Student: An arginine on a strand of the target, a bacterial DUF6883 domain-containing protein, meets both aromatic and acidic side chains of a nanobody binder.

The target is: MQLPNASAAIVDRAKLTDYCLNPEHPRGRHKARVFAAVLGLGPADADMLQRALIEAAQDYEAVPTGTNAFGELYTIDFPLSGPRGRATIRSNWIAPRGEKRPRFVTCYLREAESSTRLS

The starting nanobody is: EVQLVESGGGLVQPGGSLRLSCAASGFRFDVAMMSWVRQAPGKGLEWVADIQRKSGYTYYVDSVKGRFTISRDNAKKSLYLQMNSLRAEDTAVYYCARTRVAKRSRWYFAHRGQGTLVTVSS

Backbone model:
Amino acid sequence: MQLPNASAAIVDRAKLTDYCLNPEHPRGRHKARVFAAVLGLGPADADMLQRALIEAAQDYEAVPTGTNAFGELYTIDFPLSGPRGRATIRSNWIAPRGEKRPRFVTCYLREAESSTRLS
Amino acid sequence: EVQLVESGGGLVQPGGSLRLSCAASGFRFDVAMMSWVRQAPGKGLEWVADIQRKSGYTYYVDSVKGRFTISRDNAKKSLYLQMNSLRAEDTAVYYCARTRVAKRSRWYFAHRGQGTLVTVSS
Repeated sequence: MQLPNASAAIVDRAKLTDYCLNPEHPRGRHKARVFAAVLGLGPADADMLQRALIEAAQDYEAVPTGTNAFGELYTIDFPLSGPRGRATIRSNWIAPRGEKRPRFVTCYLREAESSTRLS
Repeated sequence: EVQLVESGGGLVQPGGSLRLSCAASGFRFDVAMMSWVRQAPGKGLEWVADIQRKSGYTYYVDSVKGRFTISRDNAKKSLYLQMNSLRAEDTAVYYCARTRVAKRSRWYFAHRGQGTLVTVSS
């Protein structure tokens, strides 16, 4: 299905610079270091990743993953290329109760594209 | 219906240059991640270059870095590959491709054209 009201999706840039792409974050650094090692992306790439997330919310299938106290939860997987490689990114989203706009929660590499040859 | 039509291939000497073009129609080109892939005689497909949406980031396989440049013109719905300092190992059929993620997060080429042959030979 499509993320509800996907064209109005909110991606807070600070979640990217301070957590997803921050190799020094106490809890997120392992994921951030995978972004750097596999794709070559770091905090300076936050604007590019934000744009990619906004576009992915509109272009790729959203899979409902349940609910919590704040709303309906979704995942969206999408391809992303970087200077060091390609990977599938898993992004987590919430459609909050009482709000129209879905919100980005977090993202991480799900699977790295390991081959430049296909057969 | 989606259509991708490659052109610009031909015979060239080692060290020469070619510019490949791809005309796209039938989908929202400006939001698509686009790729060039190639298939050398008797080999499988090899991913050559990717370009993100609009004026996004680019990625190249190591063997072509510094020699090839991928670009796009969203107004013309066109994808390009500038190939410089060509070598015999660059001989292949080159395909323009739209890259998608399957439902289970696997990469695949959703669509590709018929290809354009590049032959690098003395």

How is that site arranged?

Tutor: Every structure and binding effect here comes from computation, with nothing measured. Numbering runs sequentially along each chain, without an antibody scheme. That arginine, target Arg86, pairs with binder Asp50 and touches binder Trp47, Tyr59 and Trp107. All replacements are in the binder.

Student: In CDR2, Tyr57 hydrogen-bonds to target Asp45 and rests against Met48. Does Y57N hurt or help binding?

Tutor: It is predicted to hurt. The variant has no reliable placement, perhaps because it gives up the tyrosine's contacts without compensation.

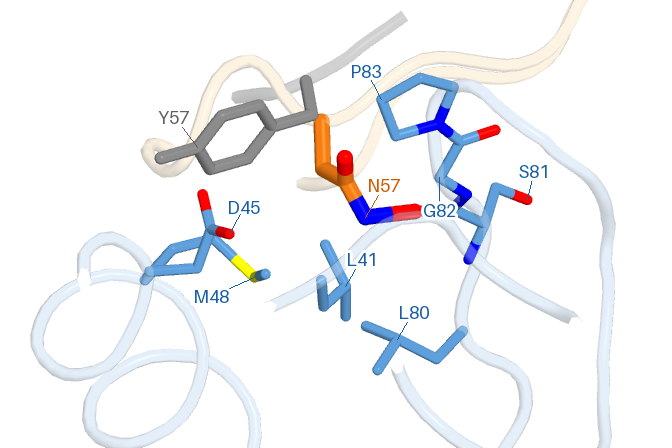
Y57N near target Asp45 and Met48, with the old side chain gray, the new one orange and target residues blue. Only one of the repeated predictions is pictured each time, with dashes for its possible hydrogen bonds; the text goes by what most predictions agree on, which may be fewer bonds.

Student: Met33 in CDR1 touches target Pro79 and Ser81. Is M33Y a downgrade from the starting design?

Tutor: No, a predicted upgrade, and it carries forward. Tyr33 keeps target Pro79, reaches Leu80 and hydrogen-bonds to Ser81, while binder Asp50 loses its bond to that serine. Fuller coverage of this strand may explain the gain.

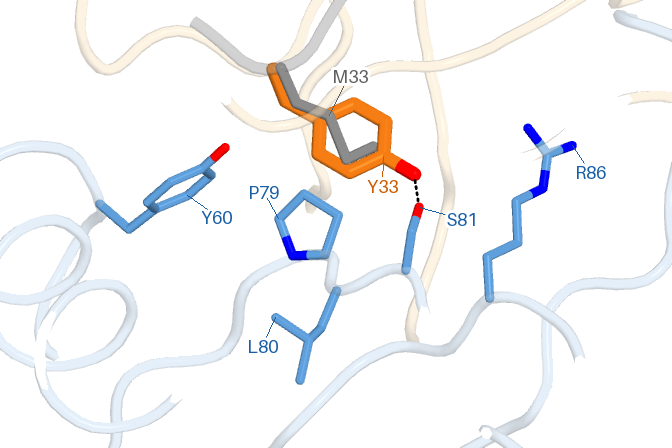
M33Y beside target Pro79, Leu80 and Ser81.

Student: Ser105 in CDR3 hydrogen-bonds to target Thr88 and touches Glu111. How would S105N change the interaction?

Tutor: It is expected to weaken it greatly. Asparagine bonds to target Thr88 and the Glu111 backbone, but elsewhere binder Trp47 loses its backbone bond to target Thr116. The larger side chain may shift the nanobody.

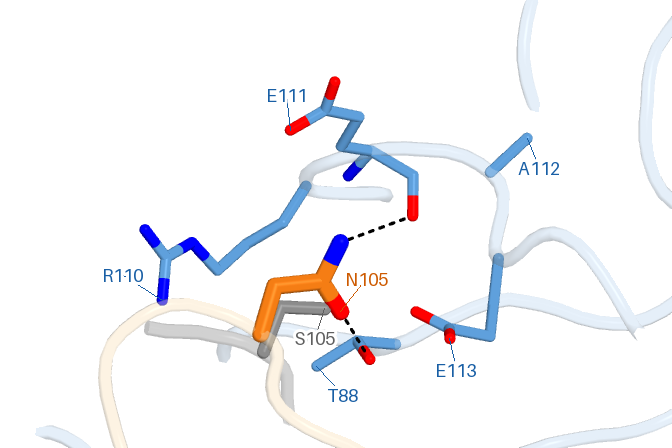
S105N beside target Thr88 and Glu111.

Student: Arg100 in CDR3 forms a salt bridge with target Asp59, bonds to its backbone and lies against Tyr60. Does R100Y help or hurt?

Tutor: It hurts predicted binding badly, leaving the complex uncertain. Tyrosine lacks the positive charge that probably suits this acidic spot.

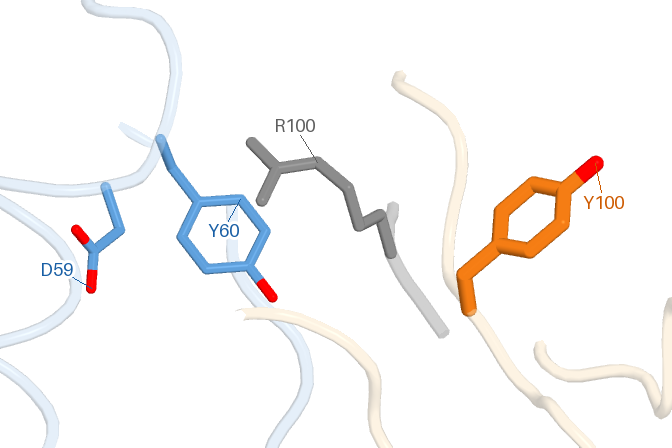
R100Y beside target Asp59 and Tyr60.

Student: Back at Ser105, against target Thr88 and Glu111, is S105F a step down from the best design so far?

Tutor: Yes, a predicted step down. The ring touches target Asp77, Thr88, Arg90 and Arg110 but loses the hydrogen bond. These polar surroundings seem to prefer a small hydroxyl side chain.

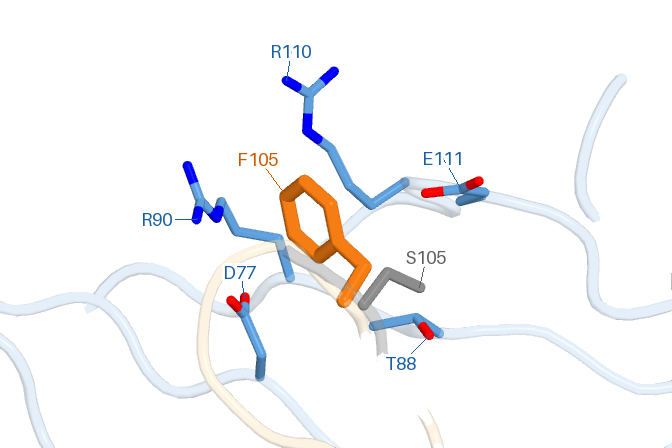
S105F among target Asp77, Thr88, Arg90 and Arg110.

Student: Tyr59 in CDR2 lies over target Gly85 and Arg86. What would Y59F do to the interaction?

Tutor: It would weaken it sharply, by prediction, and no dependable arrangement emerges. Only the hydroxyl is removed, and the contacts don't explain why it matters.

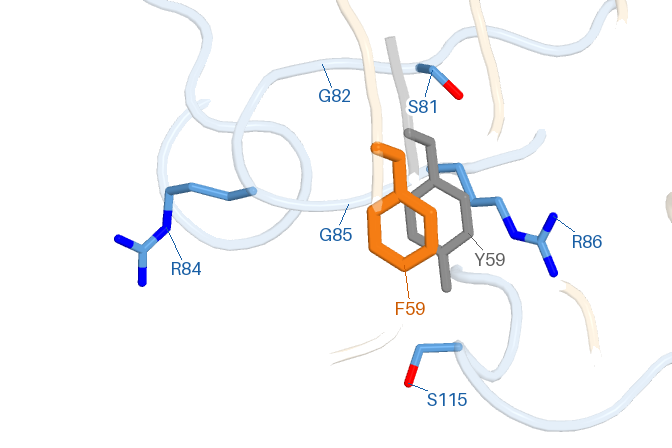
Y59F beside target Gly85 and Arg86.

Student: Y59D+W107N replaces that tyrosine along with CDR3's Trp107, which touches target Pro79, Arg86, Ala87 and Glu113 and bonds to Thr88. Does the pair hurt or help?

Tutor: It hurts greatly in the modelling, with the nanobody's position unresolved. Stripping aromatic surface from around target Arg86 is a plausible cause, though the replacements' shares can't be separated.

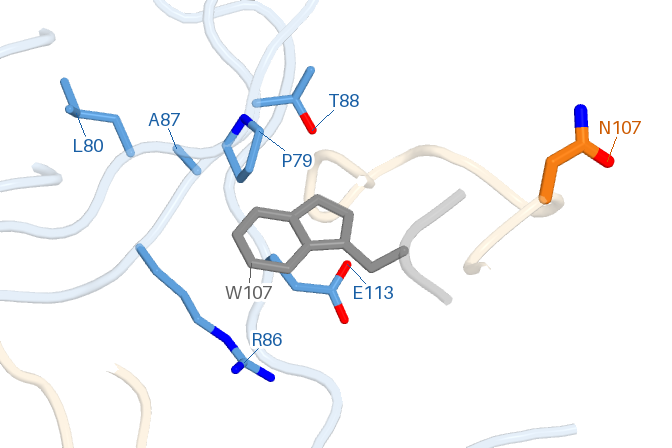
W107N near target Pro79, Arg86 and Thr88, with the variant laid onto the earlier design's pose.

Student: Tyr33 covers target Pro79 and Leu80 and bonds to Ser81. Should Y33I count as a downgrade?

Tutor: Yes, a large predicted downgrade, without a trustworthy structure. Isoleucine cannot make that hydrogen bond, and its branching near the backbone may fit poorly.

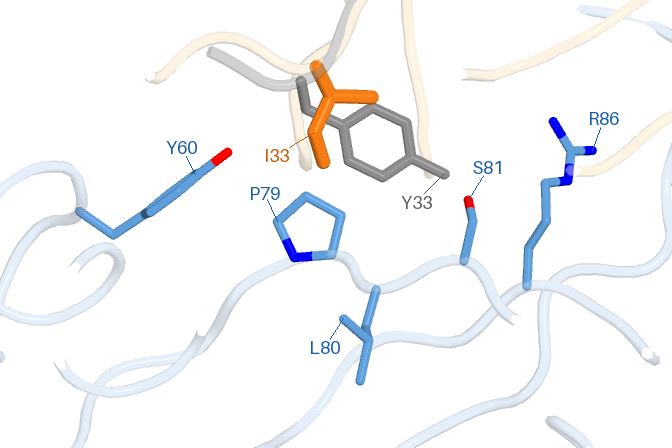
Y33I beside target Pro79, Leu80 and Ser81.

Student: Arg53 in CDR2 pairs with target Glu55 near the like-charged Arg51, while Thr99 in CDR3 grazes target Tyr60. How would R53F+T99W alter binding?

Tutor: Computed binding weakens greatly, and the placement becomes doubtful. The lost salt bridge, the added bulk or both could be responsible.

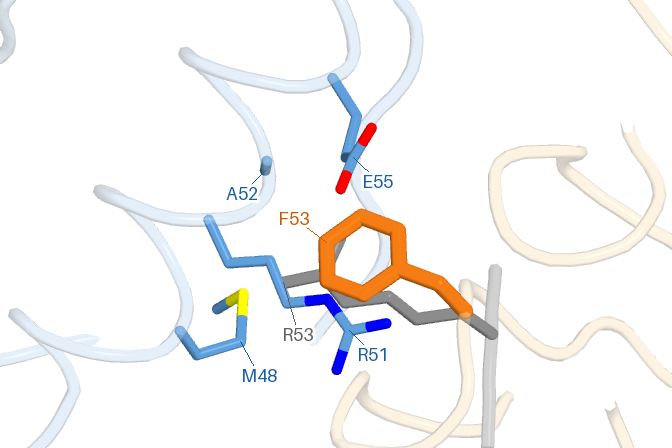
R53F beside target Arg51 and Glu55.

Student: Arg28 in CDR1 bonds to target Gln58, and binder Tyr33 still meets target Pro79, Leu80 and Ser81. Is R28K+Y33L a downgrade?

Tutor: No, essentially a lateral move in the predictions, so it isn't kept. Lys28 finds no lasting partner, and Leu33 retains only target Pro79. Binder Asp50 regains target Ser81 and binder Gln52 touches target Leu80, which may compensate.

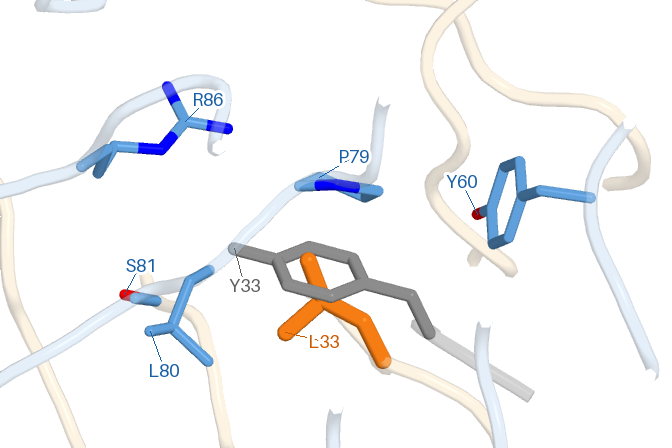
Y33L beside target Pro79, Leu80 and Ser81.

Student: Tyr57 now spans target Leu41, Met48 and Ser81 through Pro83, still bonding to Asp45. How would Y57L affect the interaction?

Tutor: It is predicted to weaken it severely, with no settled binding geometry. Hydrophobic character alone apparently cannot replace the tyrosine's reach and hydrogen bond.

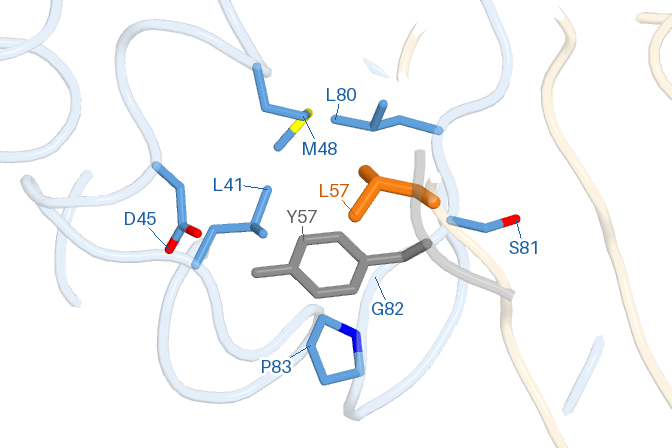
Y57L among target Leu41, Asp45, Met48 and Pro83.

Student: With the same tyrosine contacts at stake, does Y57T help or hurt?

Tutor: It hurts modelled binding greatly, and its contacts can't be read with confidence. Threonine has a hydroxyl but is probably too short to reach target Asp45.

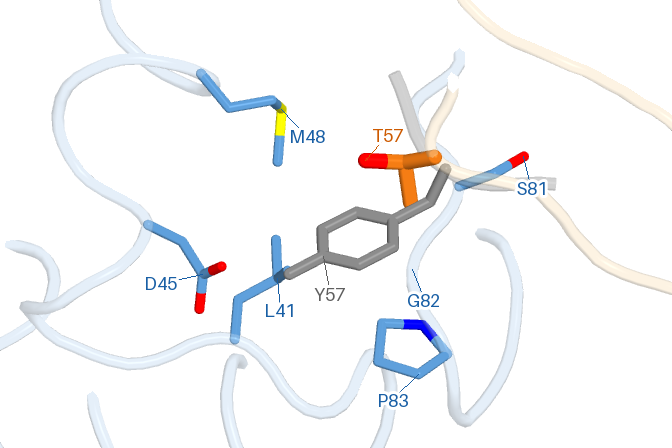
Y57T near target Asp45, Met48 and Ser81.

Student: Arg104 in CDR3 only brushes target Arg110 and Glu111. Is R104G a step backward?

Tutor: No, a predicted step forward, joining M33Y in the best design so far. Glycine brushes the same residues, and binder Lys54 now sits near the like-charged target Arg51, so contacts don't explain the gain. Loop flexibility or less positive charge near target Arg110 might contribute.

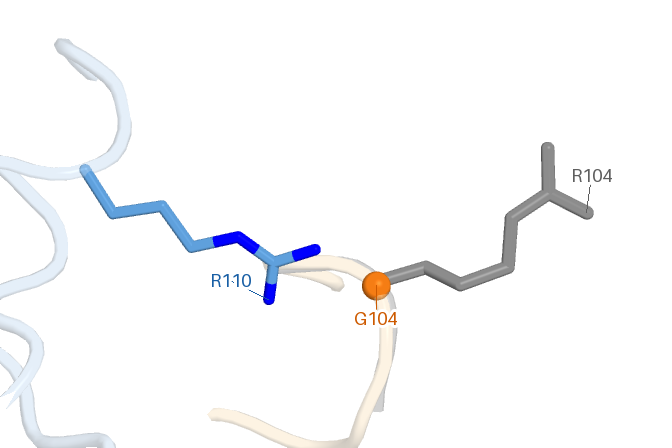
R104G beside target Arg110.

Student: Arg98 in CDR3 makes only marginal contact with target Asp59. How would R98K change things?

Tutor: Expected binding is far weaker, with no convincing placement. The charge is preserved, and so slight a contact offers little explanation. Arginine's shape may support the loop.

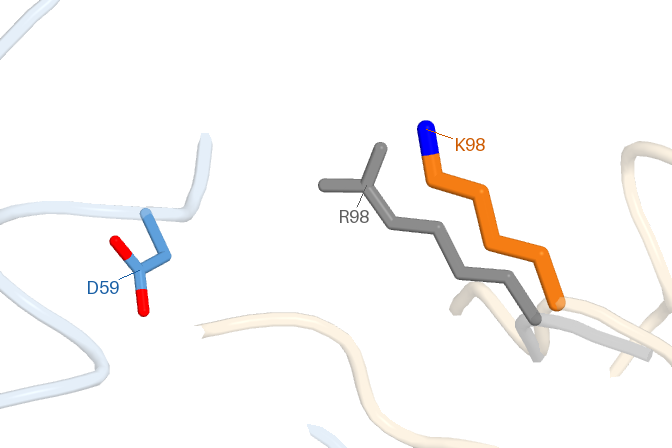
R98K beside target Asp59.

Student: Arg53 pairs with target Glu55, while binder Tyr57 bonds to target Asp45 and covers the patch around Met48. Does R53G+Y57S hurt or help?

Tutor: It is predicted to help, and both replacements are kept. The Gly53 backbone bonds to target Glu55, while Ser57 touches target Met48 and bonds to the Ser81 backbone. Binder Gln52 moves its bond from the backbone of target Ser81 to that of Pro79. The smaller residues may let CDR2 reseat, but neither can be credited alone.

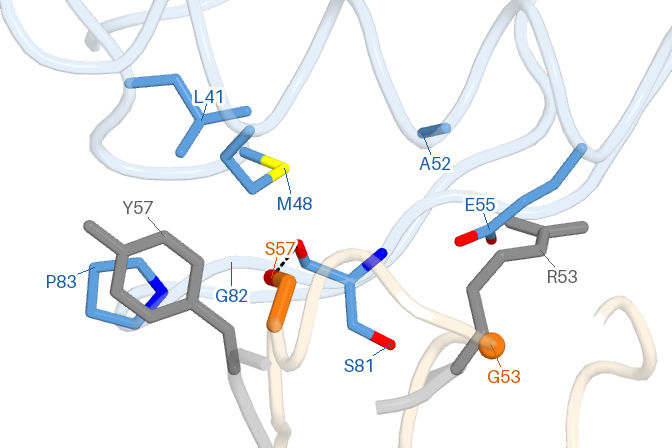
R53G+Y57S near target Met48, Glu55 and Ser81.

Student: Arg100 still holds target Asp59 through a salt bridge and a backbone bond, and leans on Tyr60. Is R100I a downgrade?

Tutor: Yes, a steep predicted downgrade. Isoleucine keeps target Tyr60 but loses the links to Asp59. As with R100Y, this suggests that nonpolar contact cannot substitute for them.

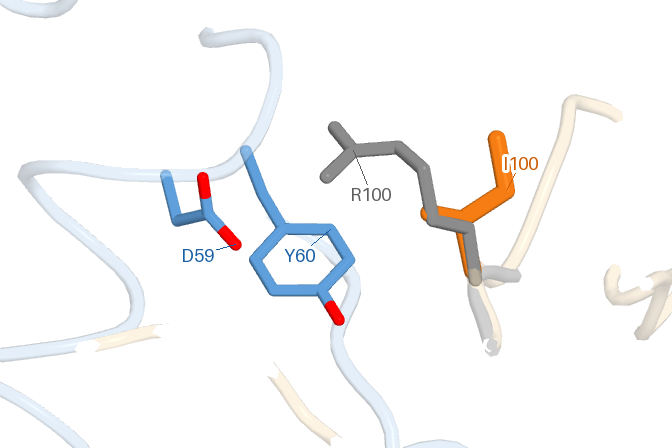
R100I beside target Asp59 and Tyr60.

Student: Which design comes out best overall?

Tutor: The one carrying M33Y+R53G+Y57S+R104G. Its predicted binding is far better than the start's, and its interface is modelled with confidence.

Its sequence is: EVQLVESGGGLVQPGGSLRLSCAASGFRFDVAYMSWVRQAPGKGLEWVADIQGKSGSTYYVDSVKGRFTISRDNAKKSLYLQMNSLRAEDTAVYYCARTRVAKGSRWYFAHRGQGTLVTVSS

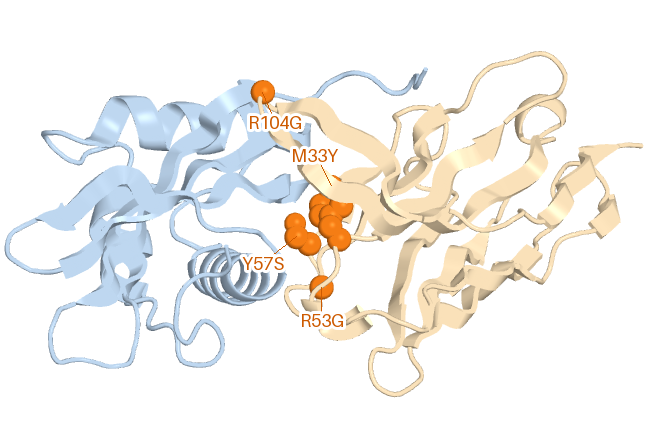
The whole final complex, with the target pale blue, the binder pale orange and side chains that differ from the start as orange spheres.

Student: What does this target want from a binder?

Tutor: The predictions favor aromatic cover around target Arg86, supplied by binder Trp47, Tyr59 and Trp107, with Asp50 providing the opposite charge. Target Asp59 suits arginines at binder positions 98 and 100, both of which form salt bridges with it in the final model. Framework Leu45 and Trp47 hold target Leu118 and Thr116 through backbone bonds, though no variant replaces them.

Along the target's strands, the predictions favor tyrosine at binder position 33, with leucine tolerated alongside R28K, and a small serine at 105. They also favor glycine at 104, and Gly53 with Ser57 as a pair.

They disfavor enlarging binder Ser105, placing isoleucine at 33, adding aromatic bulk at 53 and 99 together, or replacing Tyr57 alone with asparagine, leucine or threonine. Uncharged replacements for Arg100 fare badly, as do the seemingly conservative Y59F and R98K.